Nanobody mutations against a Chitinophaga BACON domain-containing protein

The most distinctive residue of this site was a glutamate, next to last in the target chain, which put a negative charge on a strand surface otherwise rich in small and aliphatic side chains. The target was a BACON domain-containing protein from Chitinophaga, possibly just one domain of it, and the binder was a nanobody (VHH). All structures and effects described here came from computational prediction, and none was measured.

Target: MKLLRNYSLLALLFSLVFIGCSKDDDPKPSSSSHKVYFKAIASTGSEISVAVYGYDSKTTTASSLTGTTWTSPEIDVPAGTNAALAVVSATGANASSTLKLQVYVDGEMKDEGTSSGQVLSASVSYEF

Starting nanobody: QVQLQESGGGLVQPGGSLRLSCAASGRTFSTYGMGWFRQAPGKGREFVASISADGDDTDYTDSVKGRFTISRDNAKNTMYLQMNNLKPEDTATYYCARDLLYSVSREEAFYKHWGQGTQVTVSS

A model of the two together, with the target as the first chain:
């Protein structure tokens, strides 16, 4: 039982873990499978706290993160997948603090999302 | 890149109804959740309603529950907001936005792509 303002990114990210049912996307091989990972880099003094990452409706939440960098496990993304995606939350030290979040597909960086300030939230996606 | 375009705003008397539409470009509409936000003059943008990518889950801010209904038609790449029993406090610019995630989200930070907004004015 938490106040609405306490339903921050962390609370919403945790509830998404309960929703992630993975029963319906195996039958669509359009091209090939891919190896995907995500990397977050926050400026000095910031602290990364939570990441949500995955593909289509299948996501994983990594909570209780610390430090200024985070790298996801490499995930196997099946053929026929529409998109890979991630969101990362961090606390910045000041208004100039930054957060970058990158998506790598088959070893190549494909896109980057950024955020700045004391409340940091970056997102990235890649459509196959 | 996705483009979002709202329509259906206008001037309406208290107690009236409007239906907003949000047309989305691109091939991946059904991969993403969608949401409606609003911003009244002099105020921050606030969450109104969200819907999961498959349409099976919805969420609403308390002040609109029972009056507003969010829906989507994935075959038409369109999301809707049916607004009934409108009140002067509903006066705002309404924005559609595409969630990065499949599921419902209240937090603005999950919405990477936004429309330009449509004005709803409720006045007698």

Numbering is sequential along each chain, with no antibody scheme applied. In the starting model that glutamate, the target's E127, formed a salt bridge with R98 of CDR3 and hydrogen bonds with T28 and Y32 of CDR1. The binder's L100 and F110 lay against the target's V87, while its T31 and Y102 reached the target loops carrying D56, S57 and N82. Each round mutated the baseline, meaning the best design up to that point.

Round 1. Making S103Y/R106I in CDR3 left predicted binding about where it was. Neither original residue had a lasting contact. In a shifted pose, the tyrosine lay against the target's F18 and S57 and hydrogen-bonded to the backbone of its G20, while the isoleucine grazed its R5. These added contacts brought no evident gain, and the baseline stayed.

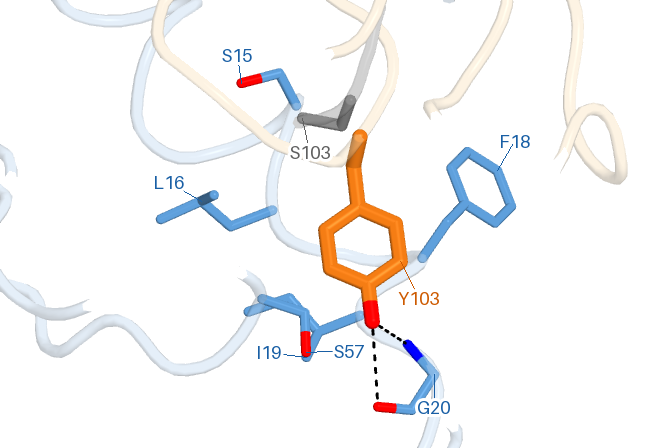
S103Y near the target's F18, G20 and S57, with the old side chain in gray, the new one in orange and target residues in blue. Dashes in these pictures mark polar contacts in a single prediction; the discussion ignores those that don't recur across predictions.

Round 2. The Y102K/A109F variant, also in CDR3, was predicted to engage the target far less strongly than the baseline. Y102 had rested on the target's S57, and A109 had just reached its S121. The variant could not be placed with confidence. Losing a ring at 102 or crowding the strand at 109 could have been responsible, and both mutations were dropped.

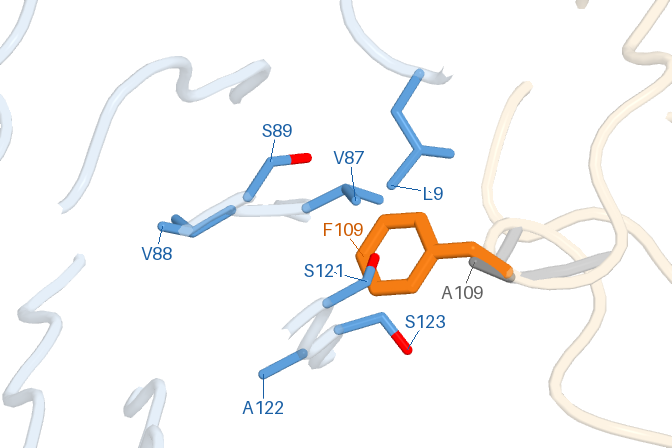
A109F laid onto the earlier design's pose, near the target's V87, S121 and S123.

Round 3. With T31N in CDR1, computed binding came out far weaker than for the baseline. The threonine had packed against the target's D56 and N82 and hydrogen-bonded to the latter. Asparagine can also make hydrogen bonds, so the old contacts did not readily explain why no reliable pose emerged in this background. The baseline kept its threonine.

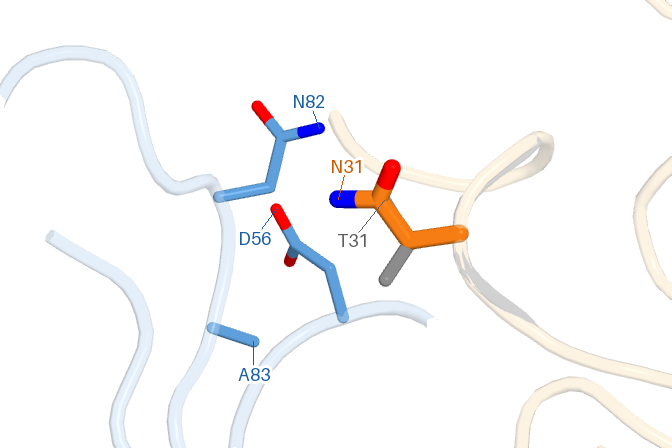
T31N laid onto the earlier design's pose, beside the target's D56, N82 and A83.

Round 4. Next came L100R in CDR3, which gave a far looser predicted binder. The leucine had sat on the target's V87 and S123, and the arginine variant had no dependable pose. A long, charged side chain was probably a poor match for this uncharged part of the sheet. L100 stayed.

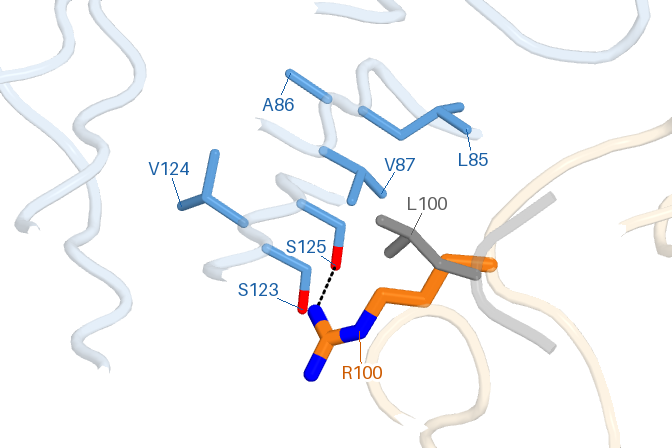
L100R among the target's L85, V87, S123 and S125.

Round 5. When Y32F/F110Y was made, predicted binding went up. In CDR1, residue 32 gave up its hydrogen bond to the target's E127 and packed on the target's A83, a suitable partner for a nonpolar ring. In CDR3, residue 110 remained on the target's V87. The pose moved, and the binder's R27 gained packing on the target's K28 and a hydrogen bond to its N82. Neither mutation could be credited separately, and the pair became the baseline.

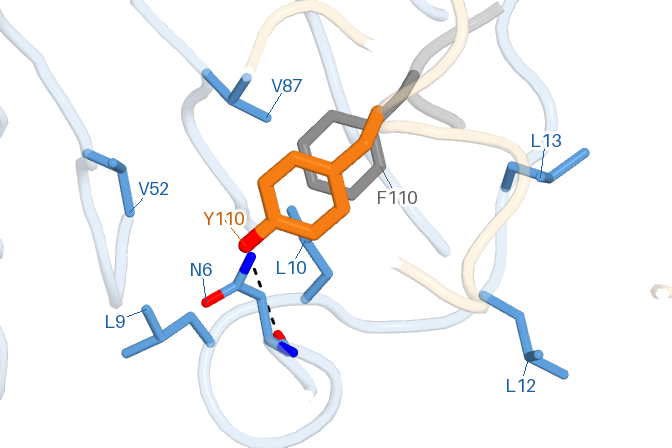
F110Y with the target's V52, V87 and L9.

Round 6. The R27H/T58I/Y102T variant engaged the target far less strongly in the prediction. R27 of CDR1 had lain along the target's D26 to P29, hydrogen-bonding to its N82 and to the backbone of its P27 and F128. Histidine would probably lack that reach. However, the binder's Y102 on the target's S57 was replaced too, as was the noncontacting T58 of CDR2, and without a credible pose the cause stayed open. None was kept.

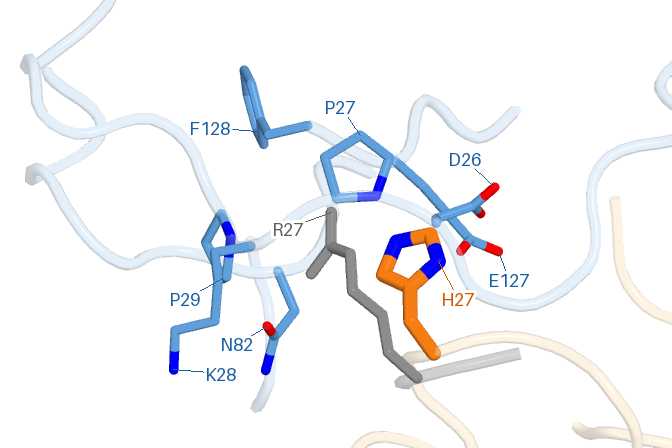
R27H laid onto the earlier design's pose, near the target's D26, P27, K28, N82 and F128.

Round 7. With S105G/Y110W in CDR3, modelled binding came out weaker than for the baseline. The larger ring at 110 reached the target's V52 as well as V87, and residue 105 made no persistent contact in either form. The pose shifted, and the binder's R27 came off the target's K28. Glycine may have loosened CDR3, but its effect could not be separated from that of the tryptophan. The baseline stood.

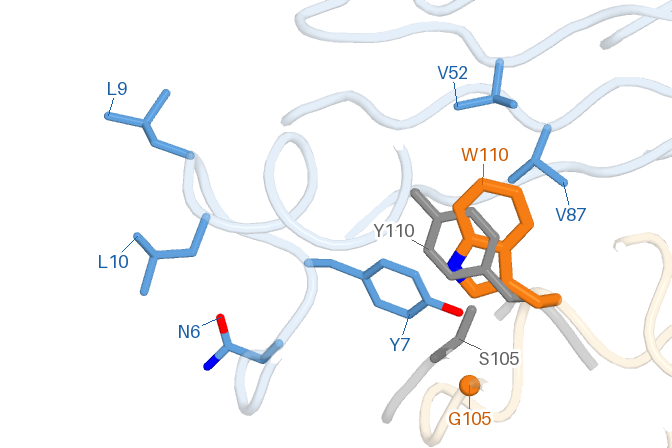
Y110W and S105G, with the target's V52, V87 and L9.

Round 8. The CDR3 pair A109V/K112F gave a far looser predicted binder than the baseline. A109 had only brushed the target's S121, while K112 had packed on its S123. Both mutations added hydrophobic bulk beside this serine-rich strand, and one removed a positive charge. No trustworthy pose was found to tell these effects apart, and the pair was discarded.

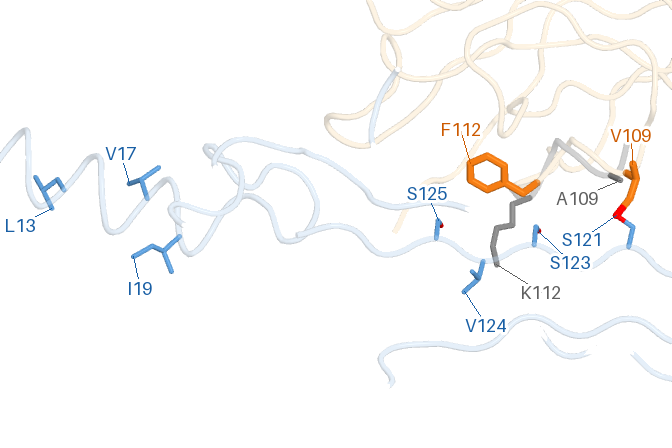
K112F and A109V near the target's S121, S123, V124 and S125.

Round 9. Making D59P/Y110W sent predicted binding down sharply. D59 in CDR2 had no regular partner on the target, and Y110 had lain on the target's V87. The same tryptophan had allowed a pose in round 7, whereas here none was convincing. That cast suspicion on the proline, which might have strained the binder's own backbone. Neither mutation was retained.

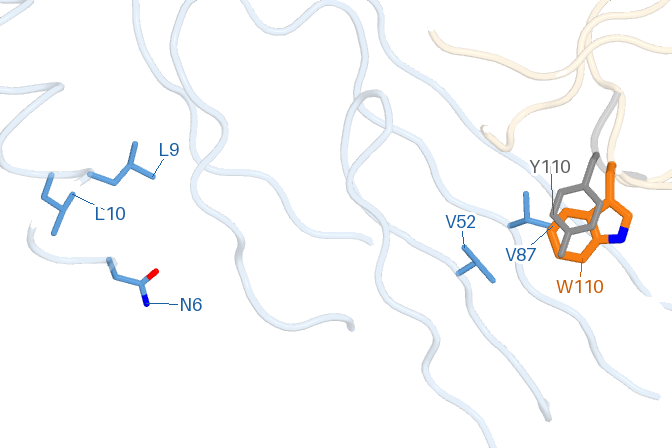
Y110W with the target's V52, V87 and L9.

Round 10. The T28D/K112A variant was computed to engage the target far less strongly than the baseline. T28 in CDR1 had packed on the target's N82 and E127 and hydrogen-bonded to the glutamate, and K112 had rested on the target's S123. The new pose was uncertain. An acid introduced beside the target's E127 would plausibly be repelled, and removing the lysine made the binder more negative still. The baseline was unchanged.

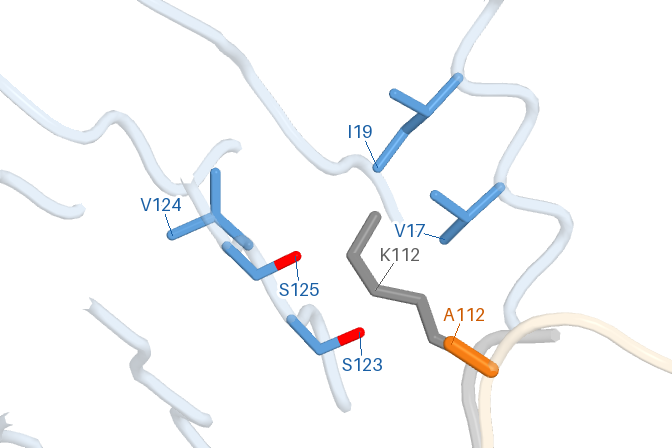
K112A laid onto the earlier design's pose, near the target's S123, V124 and S125.

Round 11. With R106E/Y110L in CDR3, predicted binding came out weaker. In an altered pose, the leucine kept the contact with the target's V87 and added its L9. The glutamate skimmed the target's L4 and S8, where the arginine had held no stable contact. Either the lost aromatic surface or the reversed charge may have mattered, and both mutations were set aside.

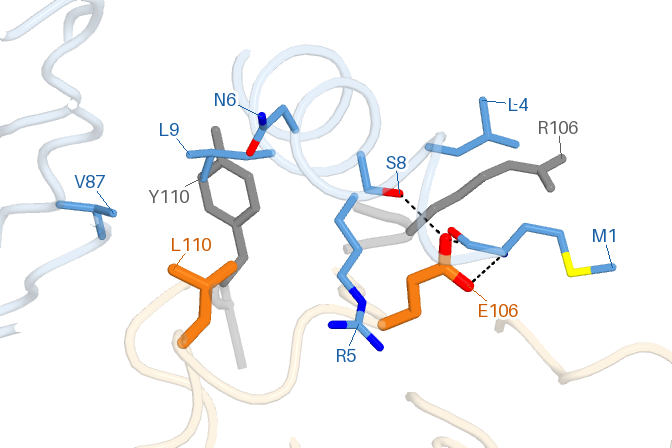
Y110L and R106E, with the target's L4, S8, L9 and V87.

Round 12. A109V was then evaluated alone, and it gave a tighter predicted binder than the baseline. Where alanine had hardly reached the target's S121, valine packed on its V87, S121, A122 and S123 and made a backbone hydrogen bond to S123. Valine favors an extended backbone, which probably helped CDR3 settle against the strand. As the pose adjusted, the binder's T28 left the target's E127, and R27 lost its bond to the target's F128 backbone. A109V was carried forward, and in hindsight it pointed to K112F as the liability in round 8.

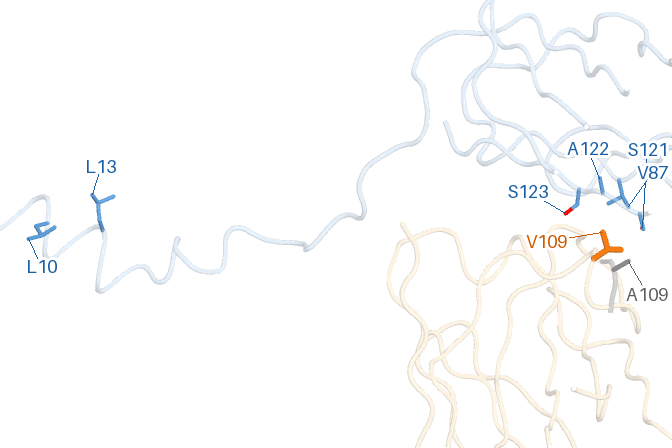
A109V against the target's V87, S121, A122 and S123.

Round 13. When L101G/Y110W was made in CDR3, predicted binding went up. L101 had made glancing contacts with the target's V52, T59 and L85, and glycine kept only the one with L85. The pose shifted, and W110 covered the target's V52 and V87. Tryptophan had appeared in weaker variants in rounds 7 and 9, so its value seemed to depend on context. Removing the leucine may have cleared room near the target's V52, or the binder's V109 may have positioned the loop better. Both mutations entered the baseline.

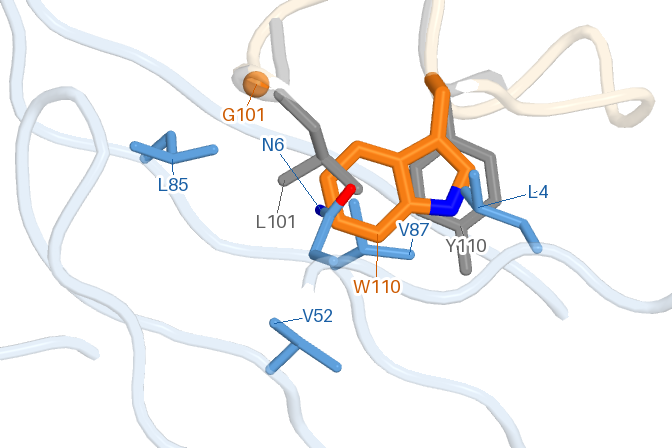
Y110W and L101G near the target's V52, L85 and V87, with the old binder laid onto the new pose.

Round 14. The T31N/D99G/Y102P variant was predicted to engage the target far more strongly than the baseline. In CDR1, N31 kept the hydrogen bond to the target's N82 and packed there instead of on its D56. In CDR3, P102 lay against the target's D56 and S57, while residue 99 still had no steady partner. With the pose change, the binder's K112 gained a hydrogen bond to the target's S125, and its T28 left the target's N82. T31N alone had fared badly in round 3, so asparagine was no general improvement. Glycine and proline may have reshaped CDR3 in a way that accommodated it. All three were carried forward, with no individual credit possible.

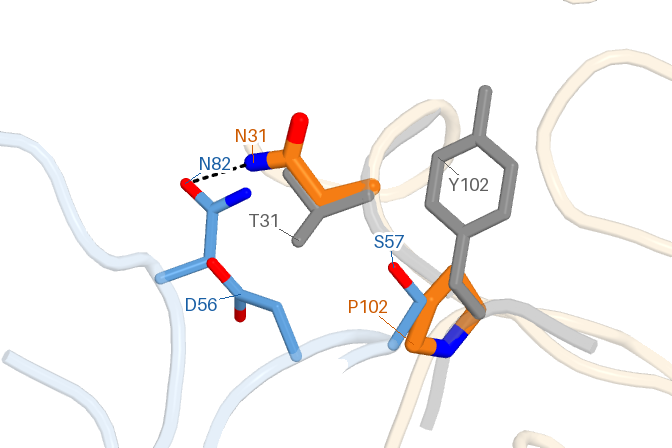
T31N and Y102P beside the target's D56, S57 and N82, with the old binder laid onto the new pose.

Round 15. With F32L/G101Y, computed binding came out far weaker. F32 in CDR1 had packed on the target's A83 and E127, and G101 in CDR3 had just touched its L85. The variant had no well-defined pose. Leucine may have covered less than the ring did, or tyrosine may have crowded the turn, and the baseline kept both of its residues.

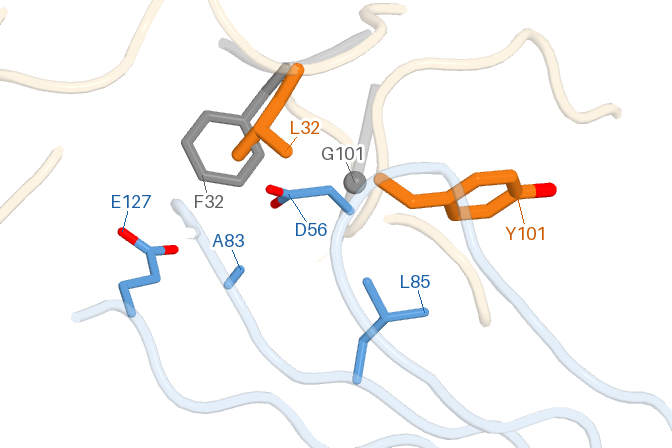
G101Y and F32L laid onto the earlier design's pose, near the target's D56, A83, L85 and E127.

Round 16. L100S in CDR3 gave a far looser predicted binder than the baseline. The leucine's contacts had by then become light, spread over the target's A83, L85 to V87 and S123 to S125, yet with serine there was no reliable pose. Taken with L100R, this suggested that the position needed a nonpolar side chain to fill the space over the sheet. L100 was retained.

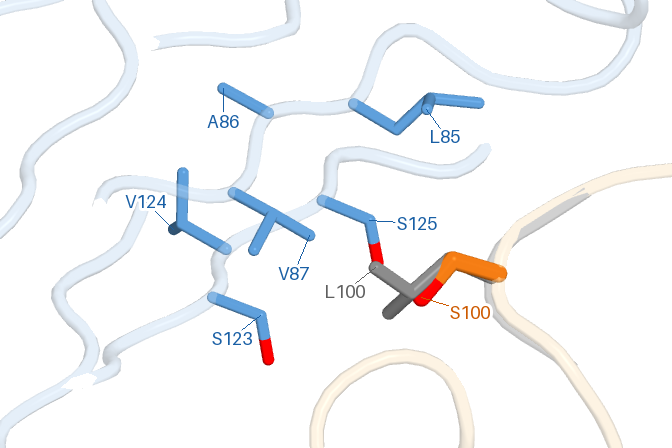
L100S laid onto the earlier design's pose, over the target's L85, V87, S123 and S125.

Round 17. Making G101E/K112H in CDR3 lowered predicted binding steeply. K112 had formed a salt bridge with the target's E127 and a hydrogen bond to its S125. Histidine instead hydrogen-bonded to the target's D111 and S123 backbone and packed along its S123 to S125, while E101 grazed its T59 and L85. In the displaced pose the binder's Q1 met the target's Y126 and E127, but N31 and F32 lost their target partners, N82 and A83. The new contacts apparently did not make up for the lost salt bridge and CDR1 anchoring, and neither mutation was kept.

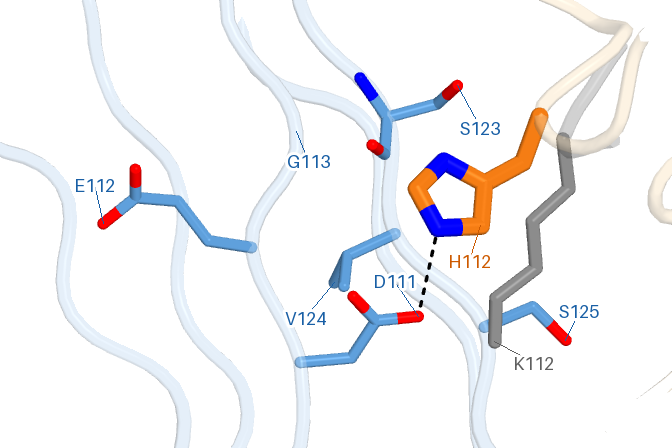
K112H near the target's D111, S123, V124 and S125, with the old binder laid onto the new pose.

Round 18. The S103T variant, in CDR3, was predicted to engage the target about as strongly as the baseline. The extra methyl group turned a marginal contact with the target's S57 into packing, and the pose shifted. As in round 1, more contact from this position brought no clear benefit, so the serine stayed.

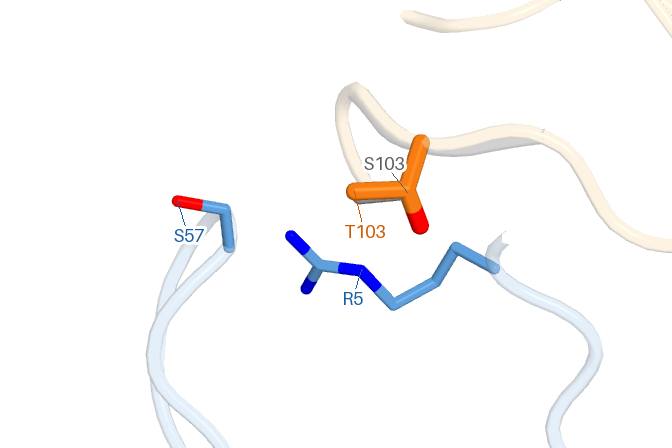
S103T near the target's S57 and R5, with the old binder laid onto the new pose.

The best design overall was the one from round 14, carrying T31N/Y32F/D99G/L101G/Y102P/A109V/F110W relative to the start. Its interface was modelled with confidence, and its predicted binding was far stronger than that of the starting nanobody.

Final nanobody: QVQLQESGGGLVQPGGSLRLSCAASGRTFSNFGMGWFRQAPGKGREFVASISADGDDTDYTDSVKGRFTISRDNAKNTMYLQMNNLKPEDTATYYCARGLGPSVSREEVWYKHWGQGTQVTVSS

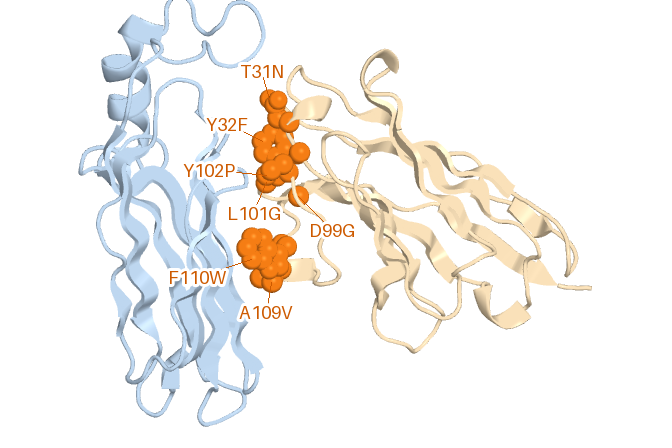
The whole final complex, with the target in pale blue, the binder in pale orange and side chains that differ from the start as orange spheres.

The predictions favored a binder that covered the target's V52, L85 and V87 with nonpolar side chains and met its acids with positive charge. On the sheet, that meant leucine at binder position 100, valine at 109 against the target's S121 to S123, and tryptophan at 110 in the company of V109 and G101. The binder's R98 and K112 paired with the target's E127, and its R27 with the target's D25. Around these, the binder's F32 lay on the target's A83, N31 hydrogen-bonded to the target's N82, and P102 fitted the target's D56 and S57. The last two were favored only together with G99.

The clearest thing to avoid was a polar or charged residue at binder position 100. Replacing K112 or R27, putting a side chain back at 101, or introducing an acid at 28 or a proline at 59 also accompanied large predicted losses, though always alongside other mutations. Extra contact at 103 offered little, and mutations at 31 and 110 had to be judged together with the rest of the binder.